# Tuning a helical minibinder against a Coriobacteriales toxin

The target was a toxin from Coriobacteriales, or possibly one domain of it: MVKVHDRVTKRHPELSVAGIRRAWDNRVAMALRETSEQDFYIAIGFDDRGRELEMVSVVEDDGTILIFHAMTPPSKKTLFELGIRGGSR

The starting design was a 75-residue minibinder: SIEDEIKEYAEEVKKVEDPKDIKKLIKKVEKVIDRLEAMQKAAKGSSAARPRRIKANIIYSDYLISLLDKKLKDN

Predicted starting complex, target first:
């Protein structure tokens, strides 16, 4: 199951839960970021308004995918790491 | 440093059980996020590694908040 943390839309009121879910379900790129404490999934997708979103998620113990961070536009580092450069193929 | 504060809070997240202490820690992490966002705005236009590190710290701090919120719900 995919969930969006309530704080994401509180901090980014221009984003909606539905738009973030759409961007996640239709990801154009994704990568695993391994850290010493927690693995995160970083993904790029487009919301219902055509905005390019960067999303970060974690897989919870029950298999739930929790999106706990989202921003627009994506950072240059994320676009580089995922092989995307703002609309580049 | 703010990165040292975040590391200390991450250790506190592992230990905290009392709902009142959880709520206090959430507020502390929220203040760190506010400071990081201010630093991020001030670094706008920089192409150096500093904006990347600020962003990573914001992401990790958001994760800590998600863990604390889960602890509150589980209590």
């Amino acid at each position: 199951m995919v969930k969006v943390h309530d704080r994401v839309t509180k901090r980014h009121p221009e984003l909606s839960v539905a738009g973030i879910r759409r961007a996640w379900d239709n990801r154009v790129a994704m990568a695993l970021r391994e850290t010493s404490e927690q693995d995160f999934y970083i993904a790029i997708g487009f919301d219902d308004r055509g905005r390019e979103l960067e999303m970060v998620s974690v897989v919870e113990d029950d298999g739930t995918i929790l999106i706990f961070h989202a921003m627009t536009p994506p950072s240059k580092k994320t676009l580089f790491e995922l092989g995307i450069r703002g609309g580049s193929r | 440093s703010i990165e040292d504060e975040i590391k200390e809070y991450a250790e506190e997240v592992k230990k905290v059980e009392d709902p009142k202490d959880i709520k206090k820690l959430i507020k502390k992490v929220e203040k760190v996020i506010d400071r990081l966002e201010a630093m991020q705005k001030a670094a706008k236009g920089s192409s150096a590694a500093r904006p990347r590190r600020i962003k990573a710290n914001i992401i990790y701090s958001d994760y800590l908040i998600s863990l604390l919120d889960k602890k509150l719900k589980d209590n």

The binder's third helix lay across target strands bearing F40, V56, V58, F68 and H69, and also reached the target's helical R7 and R11. Its second helix met R7 as well. All structures and binding effects here were computed, not measured, and may be mistaken.

## 1. Y63M

Binder Y63 hydrogen-bonded to target Q38 and rested against F40, V58 and F68. With Y63M introduced, the predicted verdict for binding was a large impairment. The variant could not be placed reliably, suggesting that flexible methionine was a poor substitute for the ring and its hydroxyl.

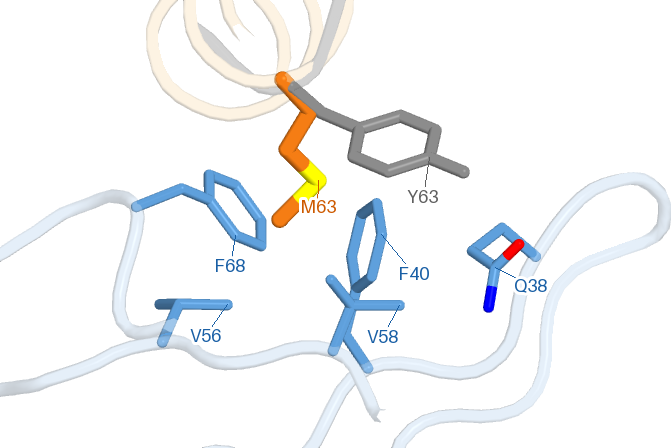
Y63M laid onto the earlier pose near target Q38, F40 and F68, with the old side chain gray, the new one orange and target residues blue. Only one of the repeated predictions is pictured each time, with dashes for its possible hydrogen bonds; some don't hold up in repeat predictions, and the text doesn't count them.

## 2. S66Y

Binder S66 only grazed target H5, L66 and F68. For the S66Y variant, predicted binding improved greatly. The tyrosine lay against target H5, V58, E60 and L66 and hydrogen-bonded to E60, probably filling space that serine had left empty. This became the running best.

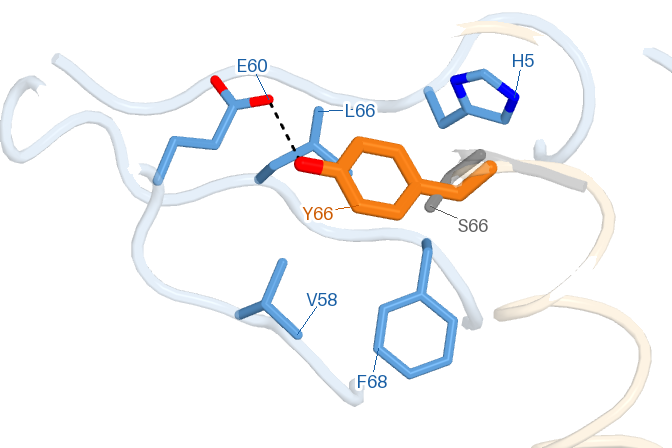
S66Y among target H5, V58, E60, L66 and F68.

## 3. E37D and I59M

Binder E37 brushed target R11, while I59 sat against target V56, F68 and H69. Predicted binding after E37D and I59M: improved. D37 formed a salt bridge with R11, and M59 kept the isoleucine's partners. Binder K14 gained a bridge to target E37, while K55 lost one to target E54. Either mutation could have been responsible, and both were carried forward.

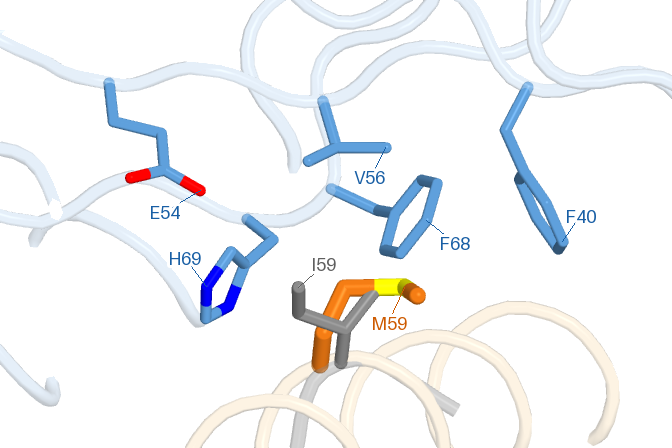
I59M beside target V56, F68 and H69.

## 4. D62L and Y66S

Binder D62 bridged to target R11, hydrogen-bonded to H69 and touched F68, while Y66 covered the patch around target V58. With D62L and Y66S, binding was expected to be severely compromised. No dependable pose emerged. Undoing step 2 plausibly hurt, and leucine could not make aspartate's polar bonds, but the effects were not separated.

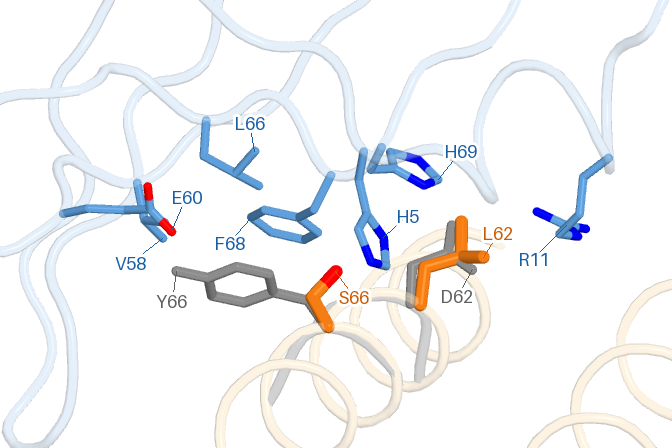
Y66S and D62L laid onto the earlier pose near target R11, E60, F68 and H69.

## 5. E3D, A56D and I58D

Binder E3 and A56 had no lasting target contact, and I58 skimmed target R11 and H69. Once E3D, A56D and I58D were introduced, the computed verdict was impairment. D56 bridged to target R33 and D58 to R11, while binder K55 traded target M71 for E54 and T78. New salt bridges need not help, perhaps because charged groups must shed water to form them.

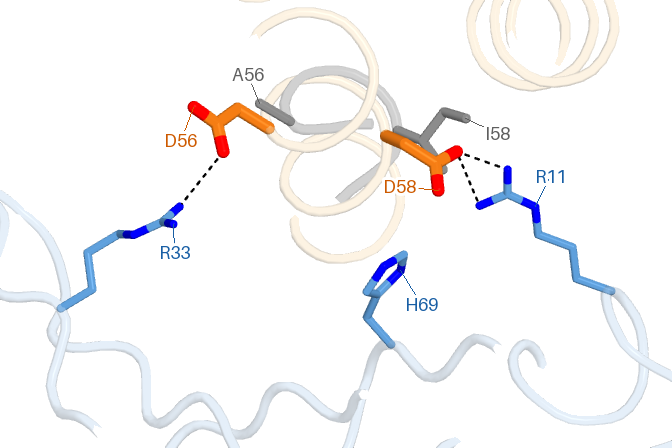
I58D and A56D with target R11, R33 and H69.

## 6. P51R and M59I

Binder P51 made no regular target contact, and M59 lay against target V56, F68 and H69. For the variant with P51R and M59I, predicted binding stayed about the same. R51 found no steady partner, while I59 kept methionine's neighbors and added target F40. Position 59 seemed to accept either hydrophobic side chain. The running best stood.

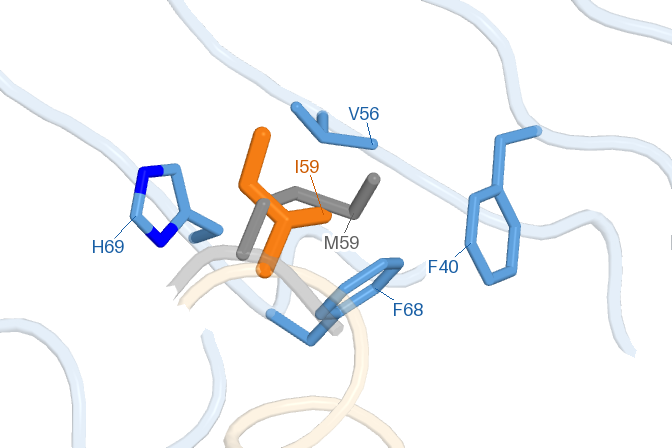
M59I among target F40, V56, F68 and H69.

## 7. I58D

Binder I58, at the fringe of target R11 and H69, was now mutated alone. Modelled binding after I58D: reduced. The aspartate bridged to R11, but binder R52 lost touch with target K77. In this background, the bridge apparently did not repay the loss of isoleucine.

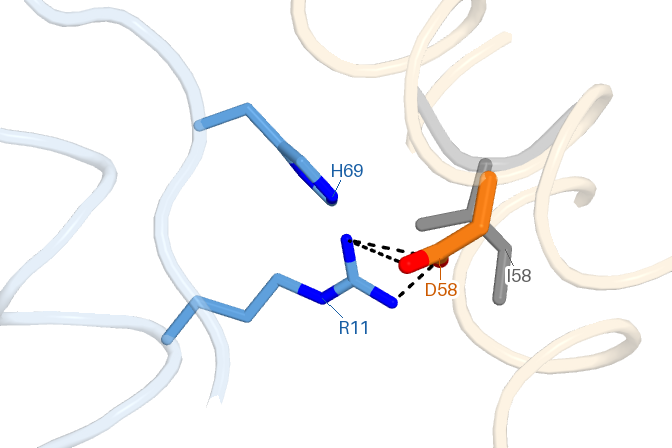
I58D near target R11 and H69.

## 8. E3D, P51R and I58D

Binder E3 and P51 lacked stable target partners, and I58 lightly touched target R11 and H69. With E3D, P51R and I58D together, binding was expected to improve. D58 again bridged to R11, while D3 and R51 stayed unengaged, so the contacts did not explain the contrast with step 7. Replacing proline may have affected the third helix, although P51R brought no evident gain in step 6. All three mutations joined the running best.

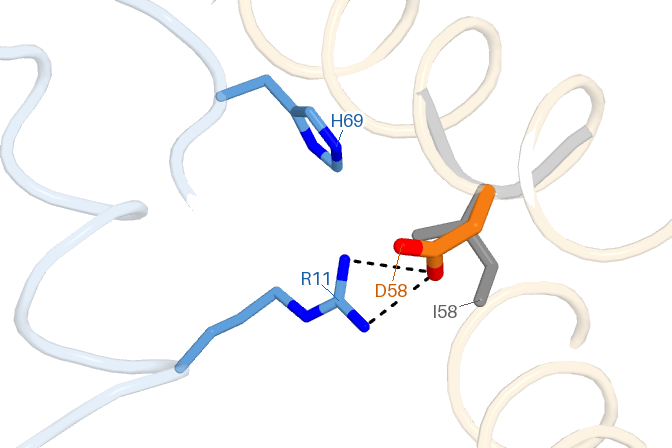
I58D beside target R11 and H69.

## 9. D58E and D69V

Binder D58 bridged to target R11, while D69 bridged to target R7 and hydrogen-bonded to H5. With D58E and D69V introduced, the predicted verdict was severe impairment. E58 merely brushed R11 and H69, and V69 kept only a nonpolar contact with H5. Losing these links to the arginines was the likely cost.

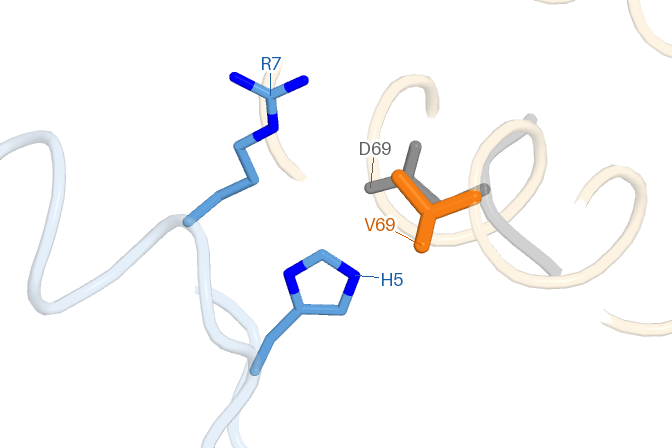
D69V near target H5 and R7.

## 10. I26D, M59Y and I65Y

Binder I26 grazed target R7, I65 leaned on it, and M59 met target V56, F68 and H69. For the variant with I26D, M59Y and I65Y, predicted binding deteriorated sharply. Y59 added a hydrogen bond to target R33 and Y65 reached R11, while D26 stayed peripheral. The binder shifted, breaking its E30 bridge to R7 and its Y63 bond to target Q38. The rings may have been too bulky.

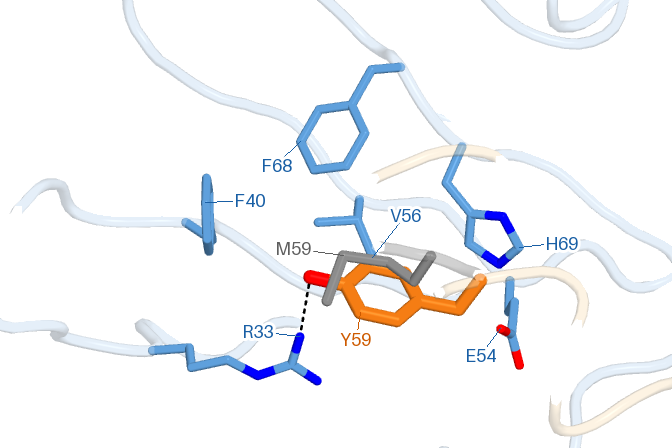
M59Y among target R33, V56, F68 and H69.

## 11. E30K

Binder E30 formed a salt bridge with target R7. Predicted binding after E30K: greatly reduced. Lysine put a positive charge against R7, and binder D69 lost its own bridge to that arginine. Repulsion probably disturbed the surrounding network.

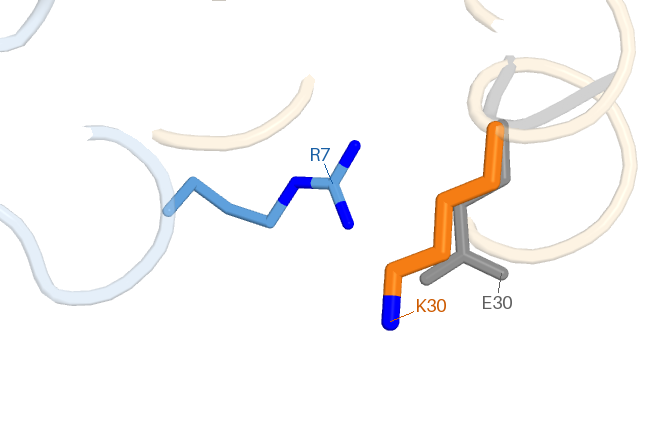
E30K beside target R7.

## 12. E30S and D58S

Binder E30 and D58 paired with target R7 and R11, respectively. With E30S and D58S, binding was expected to be compromised. S30 had no lasting contact, and S58 only skimmed target R11 and H69. Short, neutral serines presumably left the arginines less well compensated.

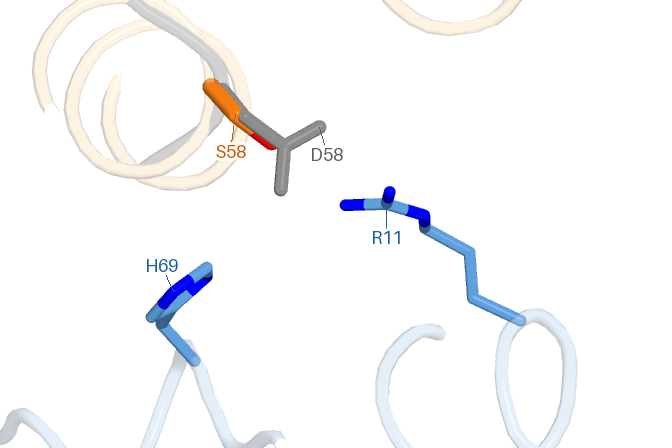
D58S near target R11 and H69.

## 13. K14L, E30D and Y63I

Binder K14 brushed target E37, E30 bridged to R7, and Y63 engaged target Q38, F40, V58 and F68. With K14L, E30D and Y63I introduced, the computed verdict was a large impairment. The binder moved: L14 rested against E37, D30 hardly reached R7, and I63 retained only F40 and F68. Both the shorter acid and the missing ring could have contributed.

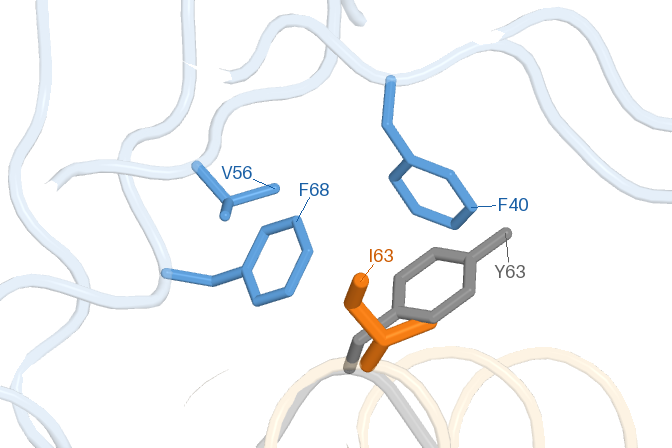
Y63I near target F40, V56 and F68, with the old binder laid onto the new pose.

## 14. E30R

In the running best, binder E30 still paired with target R7. For the E30R variant, predicted binding deteriorated, though less than with lysine. R30 sat near the like charges of target R7 and K10, again suggesting repulsion.

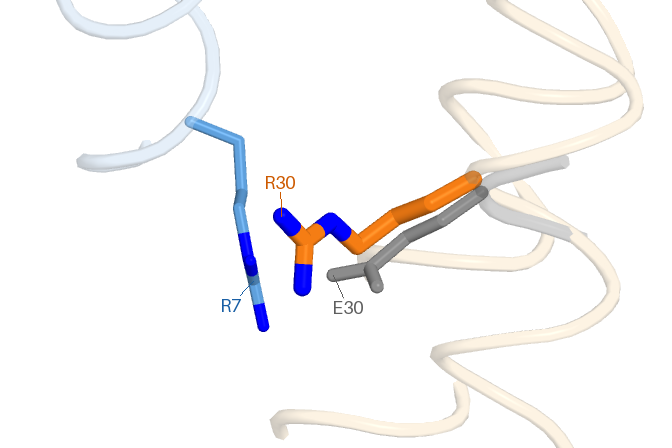
E30R beside target R7.

## 15. D62S, I65Y and D69N

Binder D62 held target R11, F68 and H69, I65 touched R7, and D69 held H5 and R7. Modelled binding after D62S, I65Y and D69N: greatly reduced. The complex had no trustworthy arrangement. Neutralizing acids that faced the arginines was a plausible cause, though tyrosine's bulk may have added to it.

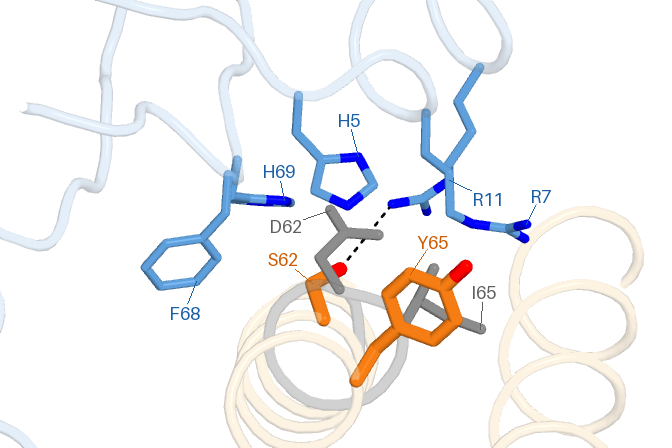
D62S and I65Y with target R7, R11, F68 and H69.

## 16. I33M and D69N

Binder I33 lay against target R11, and D69 bonded to target H5 and R7. With I33M and D69N, binding was expected to be badly compromised. M33 kept its R11 contact, but N69 lost R7 and scarcely met H5. Binder M59 and Y63 also slipped from target F68 and V58, respectively. Since asparagine resembles aspartate in size, the missing charge was the likelier cause, although it was not isolated.

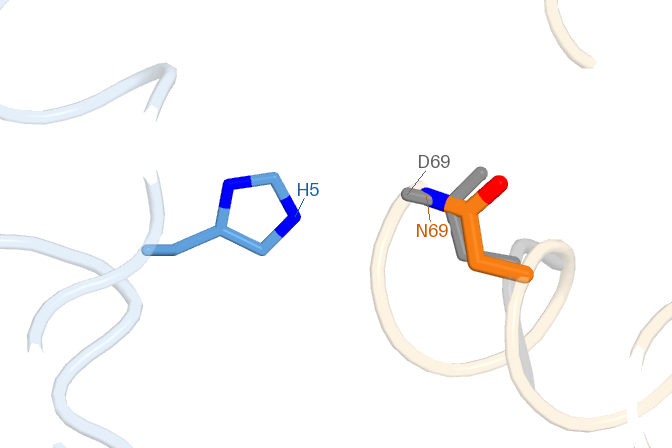
D69N near target H5, with the old binder laid onto the new pose.

## 17. Y60F, Y63E and D69E

Binder Y60 grazed target E37, Y63 engaged target Q38, F40, V58 and F68, and D69 bonded to H5 and R7. With Y60F, Y63E and D69E introduced, the predicted verdict was severe impairment. F60 had no steady partner, while E69 preserved the polar bonds. E63 bridged to target R33 but lost Q38 and V58, and the pose shifted. A charge probably suited this largely hydrophobic patch poorly.

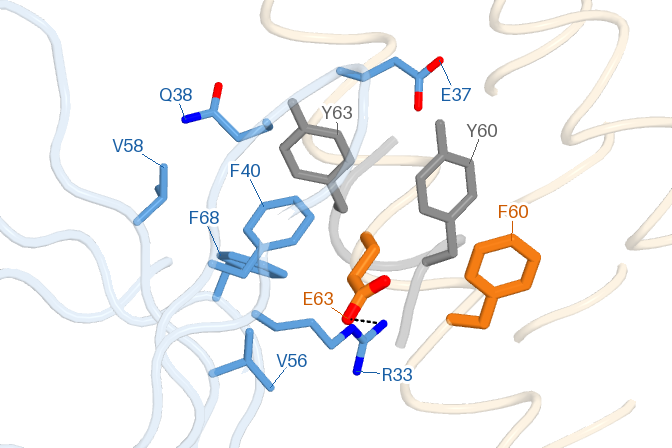
Y63E and Y60F near target R33, E37, Q38, F40 and F68.

## The best design and what the target wants

The best design came from step 8 and carried E3D, E37D, P51R, I58D, I59M and S66Y. It was predicted to bind far better than the start, with a confidently modelled interface.

Its sequence was: SIDDEIKEYAEEVKKVEDPKDIKKLIKKVEKVIDRLDAMQKAAKGSSAARRRRIKANDMYSDYLIYLLDKKLKDN

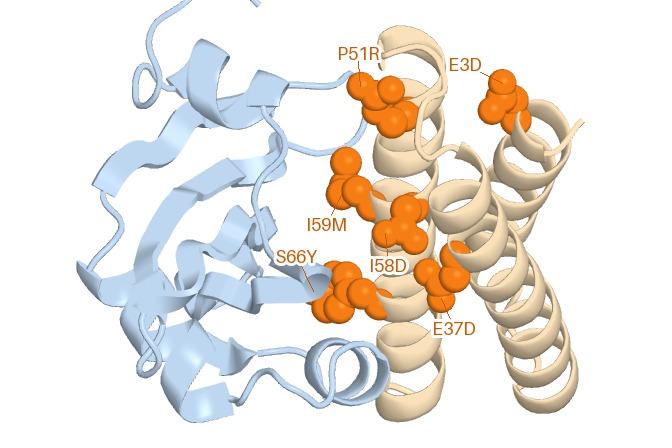
The final complex, with the target pale blue, the binder pale orange and side chains that differ from the start as orange spheres.

The predictions favored tyrosines at binder positions 63 and 66, covering the target's hydrophobic strands while hydrogen-bonding to Q38 and E60. Beside them, binder position 59 suited methionine or isoleucine.

They also favored acids facing the target's arginines: binder E30 and D69 at R7, and D37 and D62 at R11, with I65 and I33 alongside. The support for the aspartates came from combined mutations, and D58 was favored only in company with E3D and P51R.

The predictions argued against a positive charge at binder position 30, neutralizing the acids at 62 or 69, replacing either central tyrosine and, less certainly, crowding positions 59 and 65 with rings. An extra salt bridge was not enough by itself to improve predicted binding.